# Reshaping a minibinder against a DUF642 protein

The target is a DUF642 domain-containing protein from Alphaproteobacteria, and the sequence here may be a single domain of it.

Target sequence: MKKLIVALALSAGIFSASTASAAILVNGSFEATTDPELGNPDWDVFASIPGWTKFDDTAGIEVQRGNIGGSTAYHGLNKVELDSHGTNSNSGMSQTVTLDAGSYEFSFAYLGRNNTVGTNQINYDVVGTTVVGFEDSLRGDGTWTIVKVLFDIAADSTEATVNFWAQGTEDTLGGYIDDVKISAVPLPPAMLLFGAAMVGLGWVGRRRKTSAV

Starting minibinder, 93 residues: DDRDIVPVSVEFIKDGDEIIAIARVNGREIPIPSTEALSILKALRLTLADAADIVATLISRFDGSKEYELLSIRGAREPDGDIRLDARFRELD

Backbone model:
């Protein structure tokens, strides 16, 4: 059996102790909406939802449920499309959080919409950190891609602003995001840290001068 | 899908006043001279498809003039400030 074993494995999974780190980002899976009833059968566009505010002069945050665009959400019921329905359809959204000094992982799920060439690009950054990037799947195949980016915060009480925005053809059909997280990264076990330190001291000291970044 | 998917990564490295790049195709390194590295970076500012076409042309020179269809591309700034692209192509007959 049993479902108990699964529950015990979840509680025993100390590396998944990111469940104990309460969500640093609010509403990263987009399950909360300003209006719990979507204005259309499985979608609506919002100027804001809990934790997220659209960019000025963009159509807004399009929340979708069900199988819109040929795919279901990566996590929960809802996913977001930022080439959203409305004028200036290449939309963006942001959330600002405060982070203490430490190491973190920024992550999210990305999906390109099927049959939408040249319009699936989603850009992201976390202002206040080194996180900058983009995802573009020119032909969606129904497969979510998980983006994970490590970053460090040097000082306590540092503001970090997460931004996502669509780019490309403004046709209200674009890429999706879901399950956005910032998680604190725990220190590796002492054995791994010790081994890495020994290798780093030996090889990094000899090789770091080739990459000053 | 019966066709091979070819993952390609391109790392742009600042070397003094020059920018060079190294592509990796199935673990093989393909050095990209400064002029072509700049062409890829310039194309990225216009469209991702143009950048991918330059990359596909470069790898086809090494692989016997095969043709490629871009499936996906992503880019990120690494913590050290270097830029990395990751693309997936479908090899065409």
């Amino acid at each position: 059996m049993k479902k108990l074993i699964v529950a015990l494995a979840l509680s025993a999974g100390i590396f998944s102790a990111s469940t104990a780190s309460a969500a640093i980002l609010v509403n990263g899976s987009f399950e909360a909406t300003t209006d719990p009833e979507l204005g259309n059968p499985d979608w609506d566009v919002f100027a804001s939802i809990p934790g997220w505010t659209k960019f000025d002069d963009t159509a807004g945050i399009e929340v979708q449920r069900g199988n819109i665009g040929g795919s279901t959400a990566y996590h929960g019921l809802n996913k977001v499309e930022l080439d959203s329905h409305g004028t200036n359809s290449n939309s963006g959204m942001s959330q600002t959080v405060t982070l203490d000094a430490g190491s973190y992982e920024f992550s999210f799920a990305y999906l390109g919409r099927n049959n939408t060439v040249g319009t699936n690009q989603i850009n992201y950054d976390v202002v206040g950190t080194t996180v900058v990037g983009f995802e573009d799947s020119l032909r969606g195949d129904g497969t979510w891609t998980i983006v994970k980016v490590l970053f460090d915060i040097a000082a306590d009480s540092t503001e970090a602003t997460v931004n996502f925005w669509a780019q490309g053809t403004e046709d209200t059909l674009g890429g999706y995001i879901d399950d956005v997280k910032i998680s604190a990264v725990p220190l590796p076990p002492a054995m791994l840290l010790f081994g890495a330190a020994m290798v780093g001291l030996g090889w990094v000291g000899r090789r770091r001068k080739t990459s000053a970044v | 899908d019966d066709r091979d998917i070819v993952p390609v990564s391109v790392e742009f490295i600042k070397d003094g006043d020059e920018i060079i790049a190294i592509a990796r195709v199935n673990g093989r390194e393909i050095p990209i001279p400064s002029t072509e590295a700049l062409s890829i970076l310039k194309a990225l500012r216009l469209t991702l498809a143009d950048a991918a076409d330059i990359v596909a042309t470069l790898i086809s020179r090494f692989d016997g003039s095969k043709e490629y269809e871009l499936l996906s591309i992503r880019g990120a700034r690494e913590p050290d400030g270097d830029i990395r692209l990751d693309a997936r192509f479908r090899e065409l007959d």

The site centers on a target β-strand running from V132 to S137, plus the loop just after it. The binder lays its third strand alongside, and backbone hydrogen bonds pair its L71, I73, G75 and R77 with the target's L138, D136, F134 and V132, respectively.

Side chains fill in around this seam. Binder L48, I73 and L85 gather around the aromatic target residue F134, while binder L70 rests against target L138. Salt bridges link binder E69 to target R139 and binder R74 to target E135.

All structures here are computed, so every effect on binding is a prediction rather than a measurement. Each mutant is built on the best design so far, and mutations always refer to the binder.

## 1. L48S

L48, in the binder's second helix, lies against target Q121, F134 and D136. With serine in its place, the design is predicted to bind much more tightly, and L48S is carried forward.

S48 keeps the same neighbors and adds a hydrogen bond to target D136. The binder also shifts, bringing its L46 against target V132 and F134, and its A51 against F134. A small hydroxyl side chain probably suits this partly polar spot better than leucine does, and the lost bulk may let nearby hydrophobic residues settle onto the target.

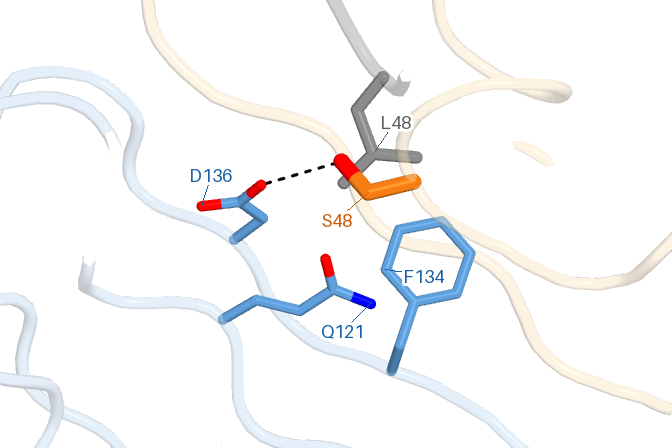
L48S beside target Q121, F134 and D136, with the old side chain in gray, the new one in orange and target residues in blue. Only one of the repeated predictions is pictured each time, with dashes for its possible hydrogen bonds; the text goes by what most predictions agree on, which may be fewer bonds.

## 2. R77Y/D82Y

Binder R77 pairs with the backbone of target V132 and packs against that residue, while D82, on the binder's fourth strand, has no lasting contact with the target. The predicted effect is strongly negative.

Y77 preserves the contacts with V132, and Y82 finds no partner. As the binder shifts, its S48 gains hydrogen bonding to target Q121 and its S72 meets target S137, but its L46 packing and E69 salt bridge disappear. Those losses may outweigh the gains, though neither tyrosine can be singled out as the cause.

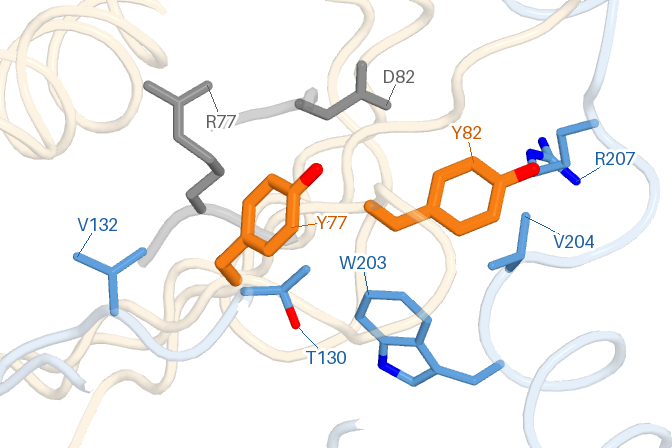
R77Y/D82Y, shown with target T130, V132, W203, V204 and R207.

## 3. E11Y/L71I

E11, on the binder's first strand, does not engage the target, and binder L71 makes a backbone hydrogen bond with target L138. This mutant underperforms badly in silico.

I71 retains the backbone bond, and Y11 stays out of the interface. Once more the binder moves, its S48 bonds to target Q121, and its L46 leaves target V132 and F134. Weaker hydrophobic packing is a plausible cost, and either mutation could be behind it.

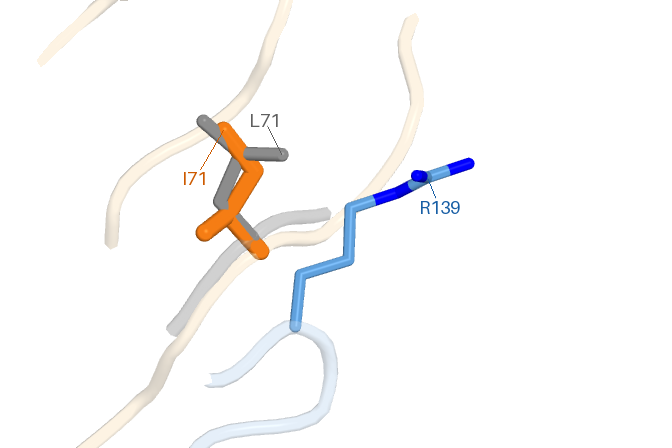
L71I near target R139, with the old binder overlaid on the new pose.

## 4. D82E

This mutation lengthens binder D82, which has no stable target partner, by one methylene while keeping its charge. It is expected to hurt.

E82 makes no steady contact either, yet the binder shifts. Its S48 and S72 gain contacts with target Q121 and S137, while its L46, E69 and L70 lose theirs with target V132, R139 and L138, respectively. Aspartate may support the binder's local shape in a way that charge alone cannot, which would also fit the result with D82Y.

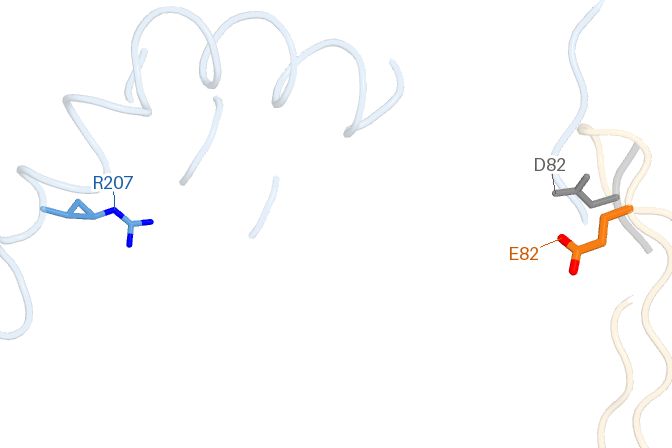
D82E, shown with target R207.

## 5. R74K

R74, midway along the binder's pairing strand, packs against target E135 and forms a salt bridge with it. Swapping in lysine is predicted to be deleterious.

K74 still touches E135, but the salt bridge is gone and the pose shifts. Arginine's longer reach and broad guanidinium group probably meet this carboxylate more easily than lysine's amine does.

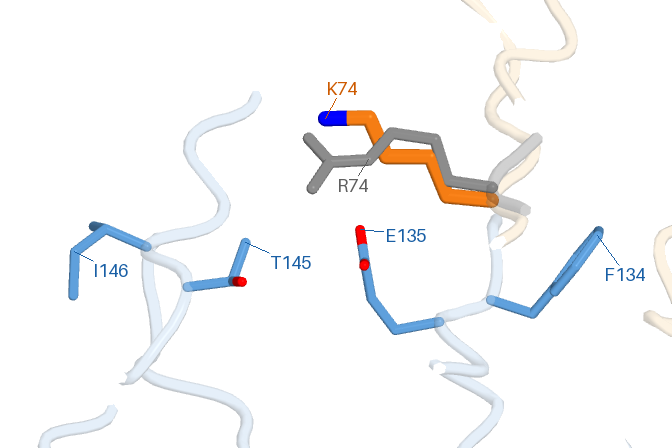
R74K among target F134, E135, T145 and I146.

## 6. D15F/D86E

D15 and D86 sit on the binder's first and fourth strands, and neither holds a contact with the target. The double mutant outperforms in silico and becomes the best design so far.

The new residues also stay out of the interface, so direct contacts do not explain the gain. The binder does adopt a different pose, in which its I30, P31 and S34 lie on the target and its S48 no longer hydrogen-bonds to target D136. The effect is presumably indirect and could come from either mutation or both.

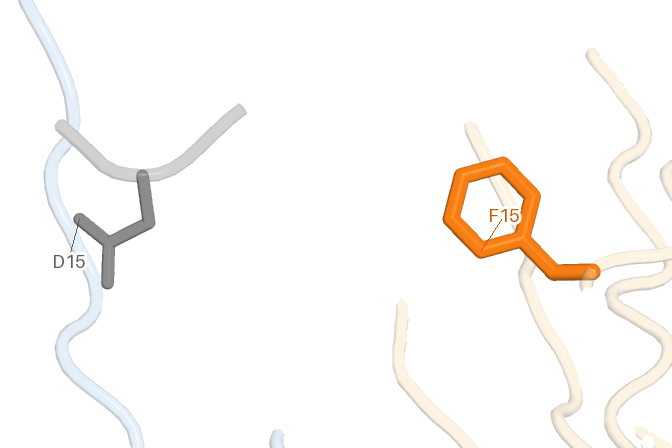
D15F, with the old binder overlaid on the new pose and no target residue near enough to draw.

## 7. L58V/P79R

L58 belongs to the binder's second helix and P79 to the loop after its pairing strand. Neither touches the target consistently. The mutant is predicted to bind more weakly.

The binder docks differently, with R79 hydrogen-bonding to target S103, packing against target L150 and forming a salt bridge with target D152. These favorable-looking contacts do not account for the result. Valine is less suited to helices than leucine, and removing proline can loosen a loop, but this pair cannot separate those possibilities.

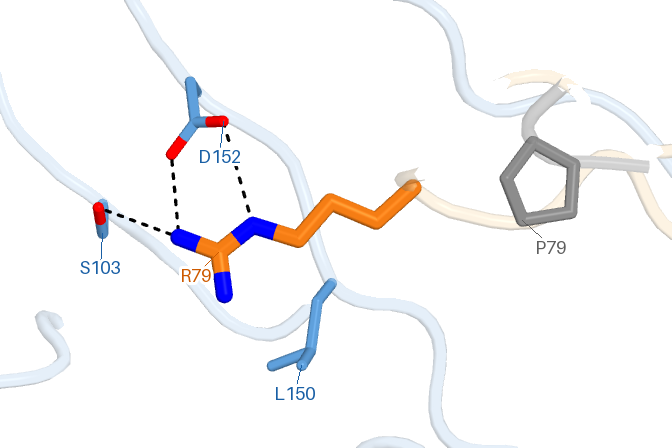
P79R beside target S103, L150 and D152.

## 8. S72A

Binder S72, on the pairing strand, rests against target S137. Removing its hydroxyl has a negative predicted effect.

A72 only grazes target D136, S137 and L138, and the binder takes up another pose. The small serine-to-serine contact may help steady the arrangement of the best design so far.

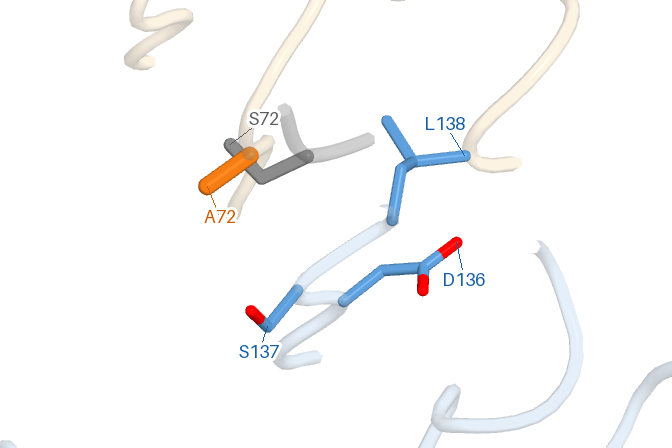
S72A opposite target D136, S137 and L138.

## 9. I30V/S34L/I73L

Binder loop residue I30 packs against target V132 and F134. S34, in the binder's first helix, hydrogen-bonds to target Q121 and D136, and binder I73 pairs with the backbone of D136. Together, the mutations are predicted to be strongly deleterious.

V30 and L34 both lose hold of the target, and binder P31 leaves target N123, F134 and W165. L73 keeps the backbone bond and touches target F134, while binder S48 regains its bond to target D136. Trimming a hydrophobic contact and replacing a hydrogen-bonding serine are both plausible costs, though their shares are unknown.

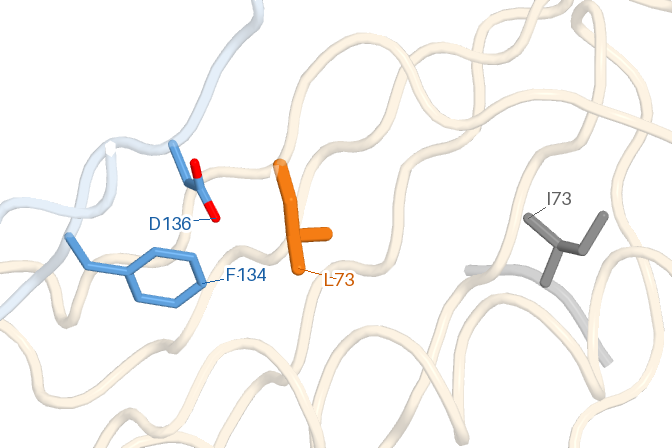
I73L by target F134 and D136, with the old binder overlaid on the new pose.

## 10. P7D

P7 lies in the binder's first strand, outside the interface. With aspartate there, the design is predicted to bind far more weakly.

D7 gains no partner. In the shifted pose, binder S48 engages target Q121, but binder I30 comes off target V132 and F134, and binder P31 off target N123. Exchanging a rigid proline for a charged residue may disturb the part of the fold that positions these side chains.

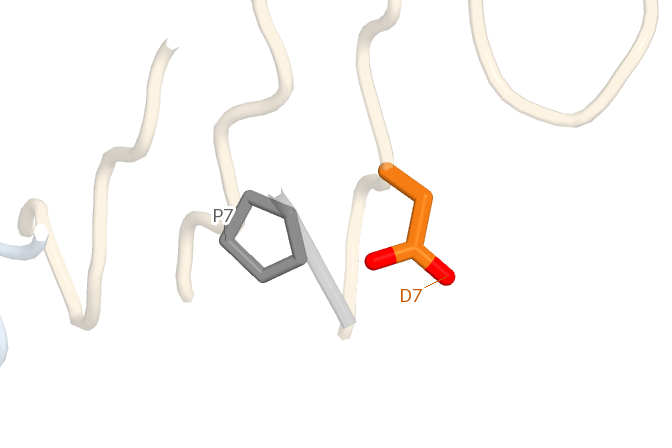
P7D, with the old binder superimposed on the new pose and no target residue within drawing range.

## 11. I30D/S72L/A76M

Binder I30 covers target V132 and F134, and binder S72 touches target S137. A76, also on the pairing strand, just brushes target Y124, V132 and G133. This combination is expected to hurt a great deal.

L72 and M76 reach nothing new despite their size. D30 loses the isoleucine's contacts, and the neighboring P31 detaches too. A carboxylate is a poor match for a hydrophobic patch, making I30D the likeliest cause, although it is not tested alone.

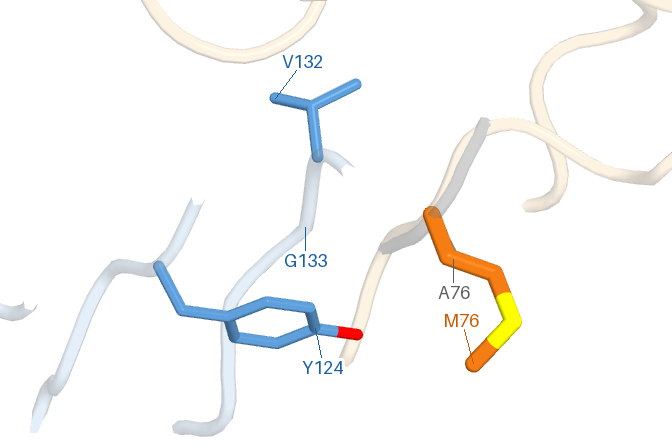
A76M near target Y124, V132 and G133.

## 12. L38K/A76V/P79R

Neither L38, in the binder's first helix, nor its loop residue P79 has a steady target contact, and binder A76 only skims target Y124, V132 and G133. The predicted effect is positive, and all three mutations are kept.

V76 now packs against target V149, and R79 again engages target S103, L150 and D152. K38 remains outside the interface. The pose changes, with binder L46 and A51 lying on target F134 and binder S48 bonded to target D136.

Valine favors strands and offers a compact hydrophobic surface, so it plausibly suits position 76. R79 may contribute too, but it makes the same contacts in mutant 7, which underperforms. The credit belongs to the combination.

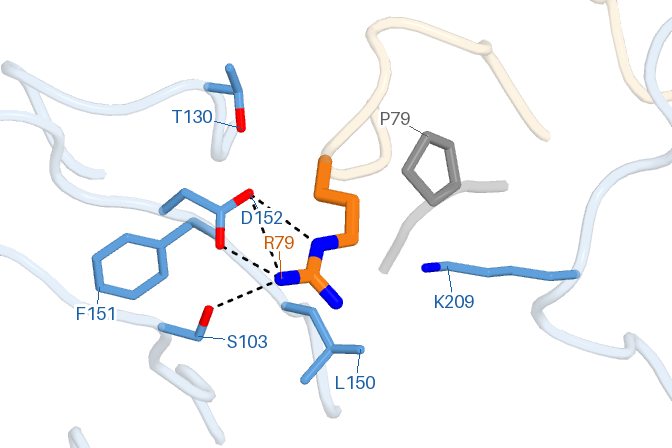
P79R with target S103, T130, L150, F151, D152 and K209, the old binder overlaid on the new pose.

## 13. T47N/S48L

Binder loop residue T47 lightly touches target F134. Next door, S48 sits against target Q121, F134 and D136 and hydrogen-bonds to the last of these. The mutant underperforms in silico by a wide margin.

N47 has no lasting contact. L48 keeps its neighbors but loses the hydrogen bond, and the packing by binder L46 and A51 vanishes. This mirrors mutant 1 and supports a preference for serine at 48, though T47N may add to the damage.

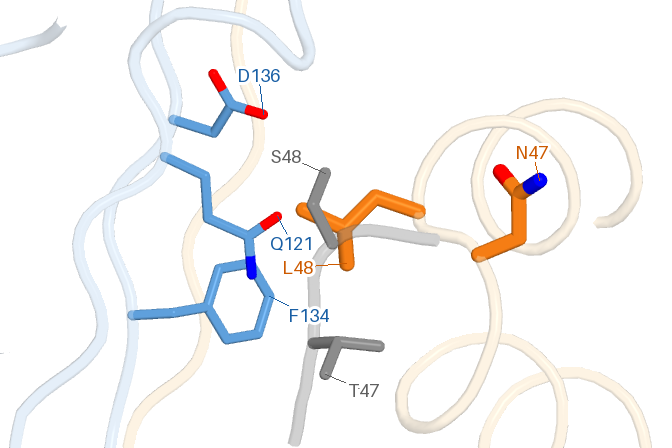
T47N/S48L beside target Q121, F134 and D136.

## 14. L71A/R77H/E78R

These positions all lie on the binder's pairing strand. L71 bonds to the backbone of target L138, and E78 grazes target T130. R77 pairs with and packs against target V132, and now also hydrogen-bonds to the backbone of T130. The set is predicted to be deleterious.

Strand pairing survives, and H77 still packs against V132, but neither H77 nor R78 holds on to T130. Histidine may be too short to replace arginine here, although the smaller side chain at 71 or the charge reversal at 78 could also matter.

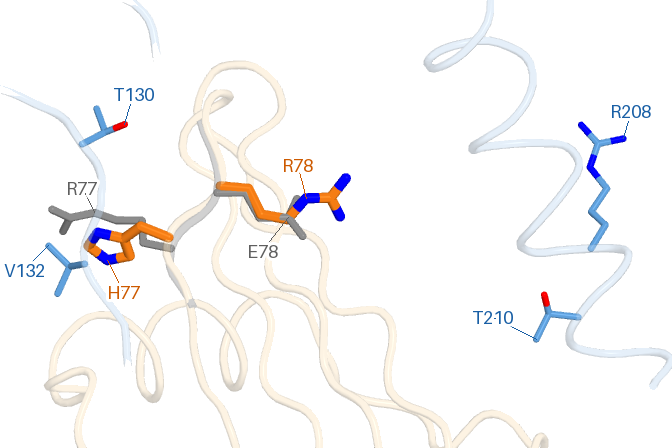
R77H/E78R, shown with target T130, V132, R208 and T210.

## 15. S72A

In the best design so far, binder S72 makes only glancing contact with target D136, S137 and L138. Alanine is predicted to be about neutral, and the serine stays.

A72 brushes the same residues. The contrast with mutant 8 suggests that the hydroxyl matters when the pose presses it against target S137, and counts for little otherwise.

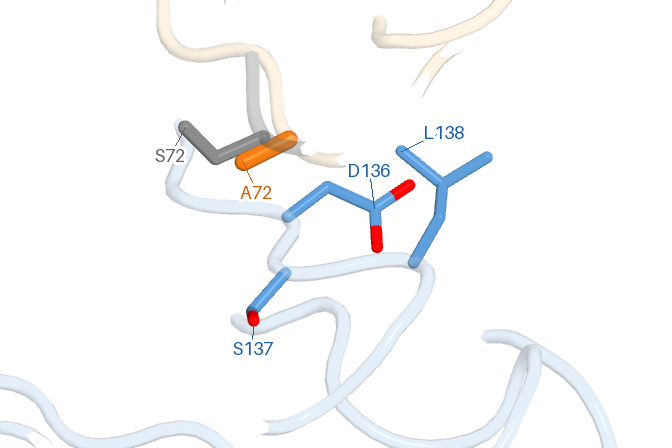
S72A alongside target D136, S137 and L138.

## The final design and what the target wants

The overall best is mutant 12, which carries D15F/L38K/L48S/A76V/P79R/D86E and far outperforms the starting design in silico. Its interface is modeled with confidence.

Final sequence: DDRDIVPVSVEFIKFGDEIIAIARVNGREIPIPSTEAKSILKALRLTSADAADIVATLISRFDGSKEYELLSIRGVRERDGDIRLEARFRELD

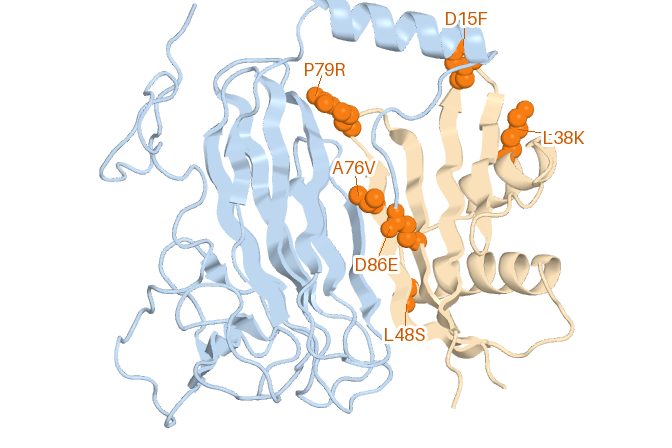
The final complex, with the target in pale blue, the binder in pale orange and side chains that differ from the start as orange spheres.

The predictions favor a binder strand whose positions 71, 73, 75 and 77 pair with the target backbone from L138 to V132. That pairing persists at mutated positions even in weaker designs, so the surrounding side chains appear to make the difference.

Target F134 wants hydrophobic cover, supplied here by binder L46, A51 and I73, with a small hydrogen-bonding serine at 48 facing target D136. Binder L70 and V76 extend the nonpolar packing to target L138 and V149. Among the charged positions, arginine is favored over lysine at 74, opposite target E135. The best model also has binder E69 meeting target R139, binder R77 reaching target T130 and binder R79 meeting target D152, though their separate contributions are untested.

The predictions argue against leucine at 48 and against changes that pull hydrophobic side chains off target V132 and F134. They also favor keeping binder P7 and D82, where substitutions are expected to hurt even though neither residue has a steady contact with the target.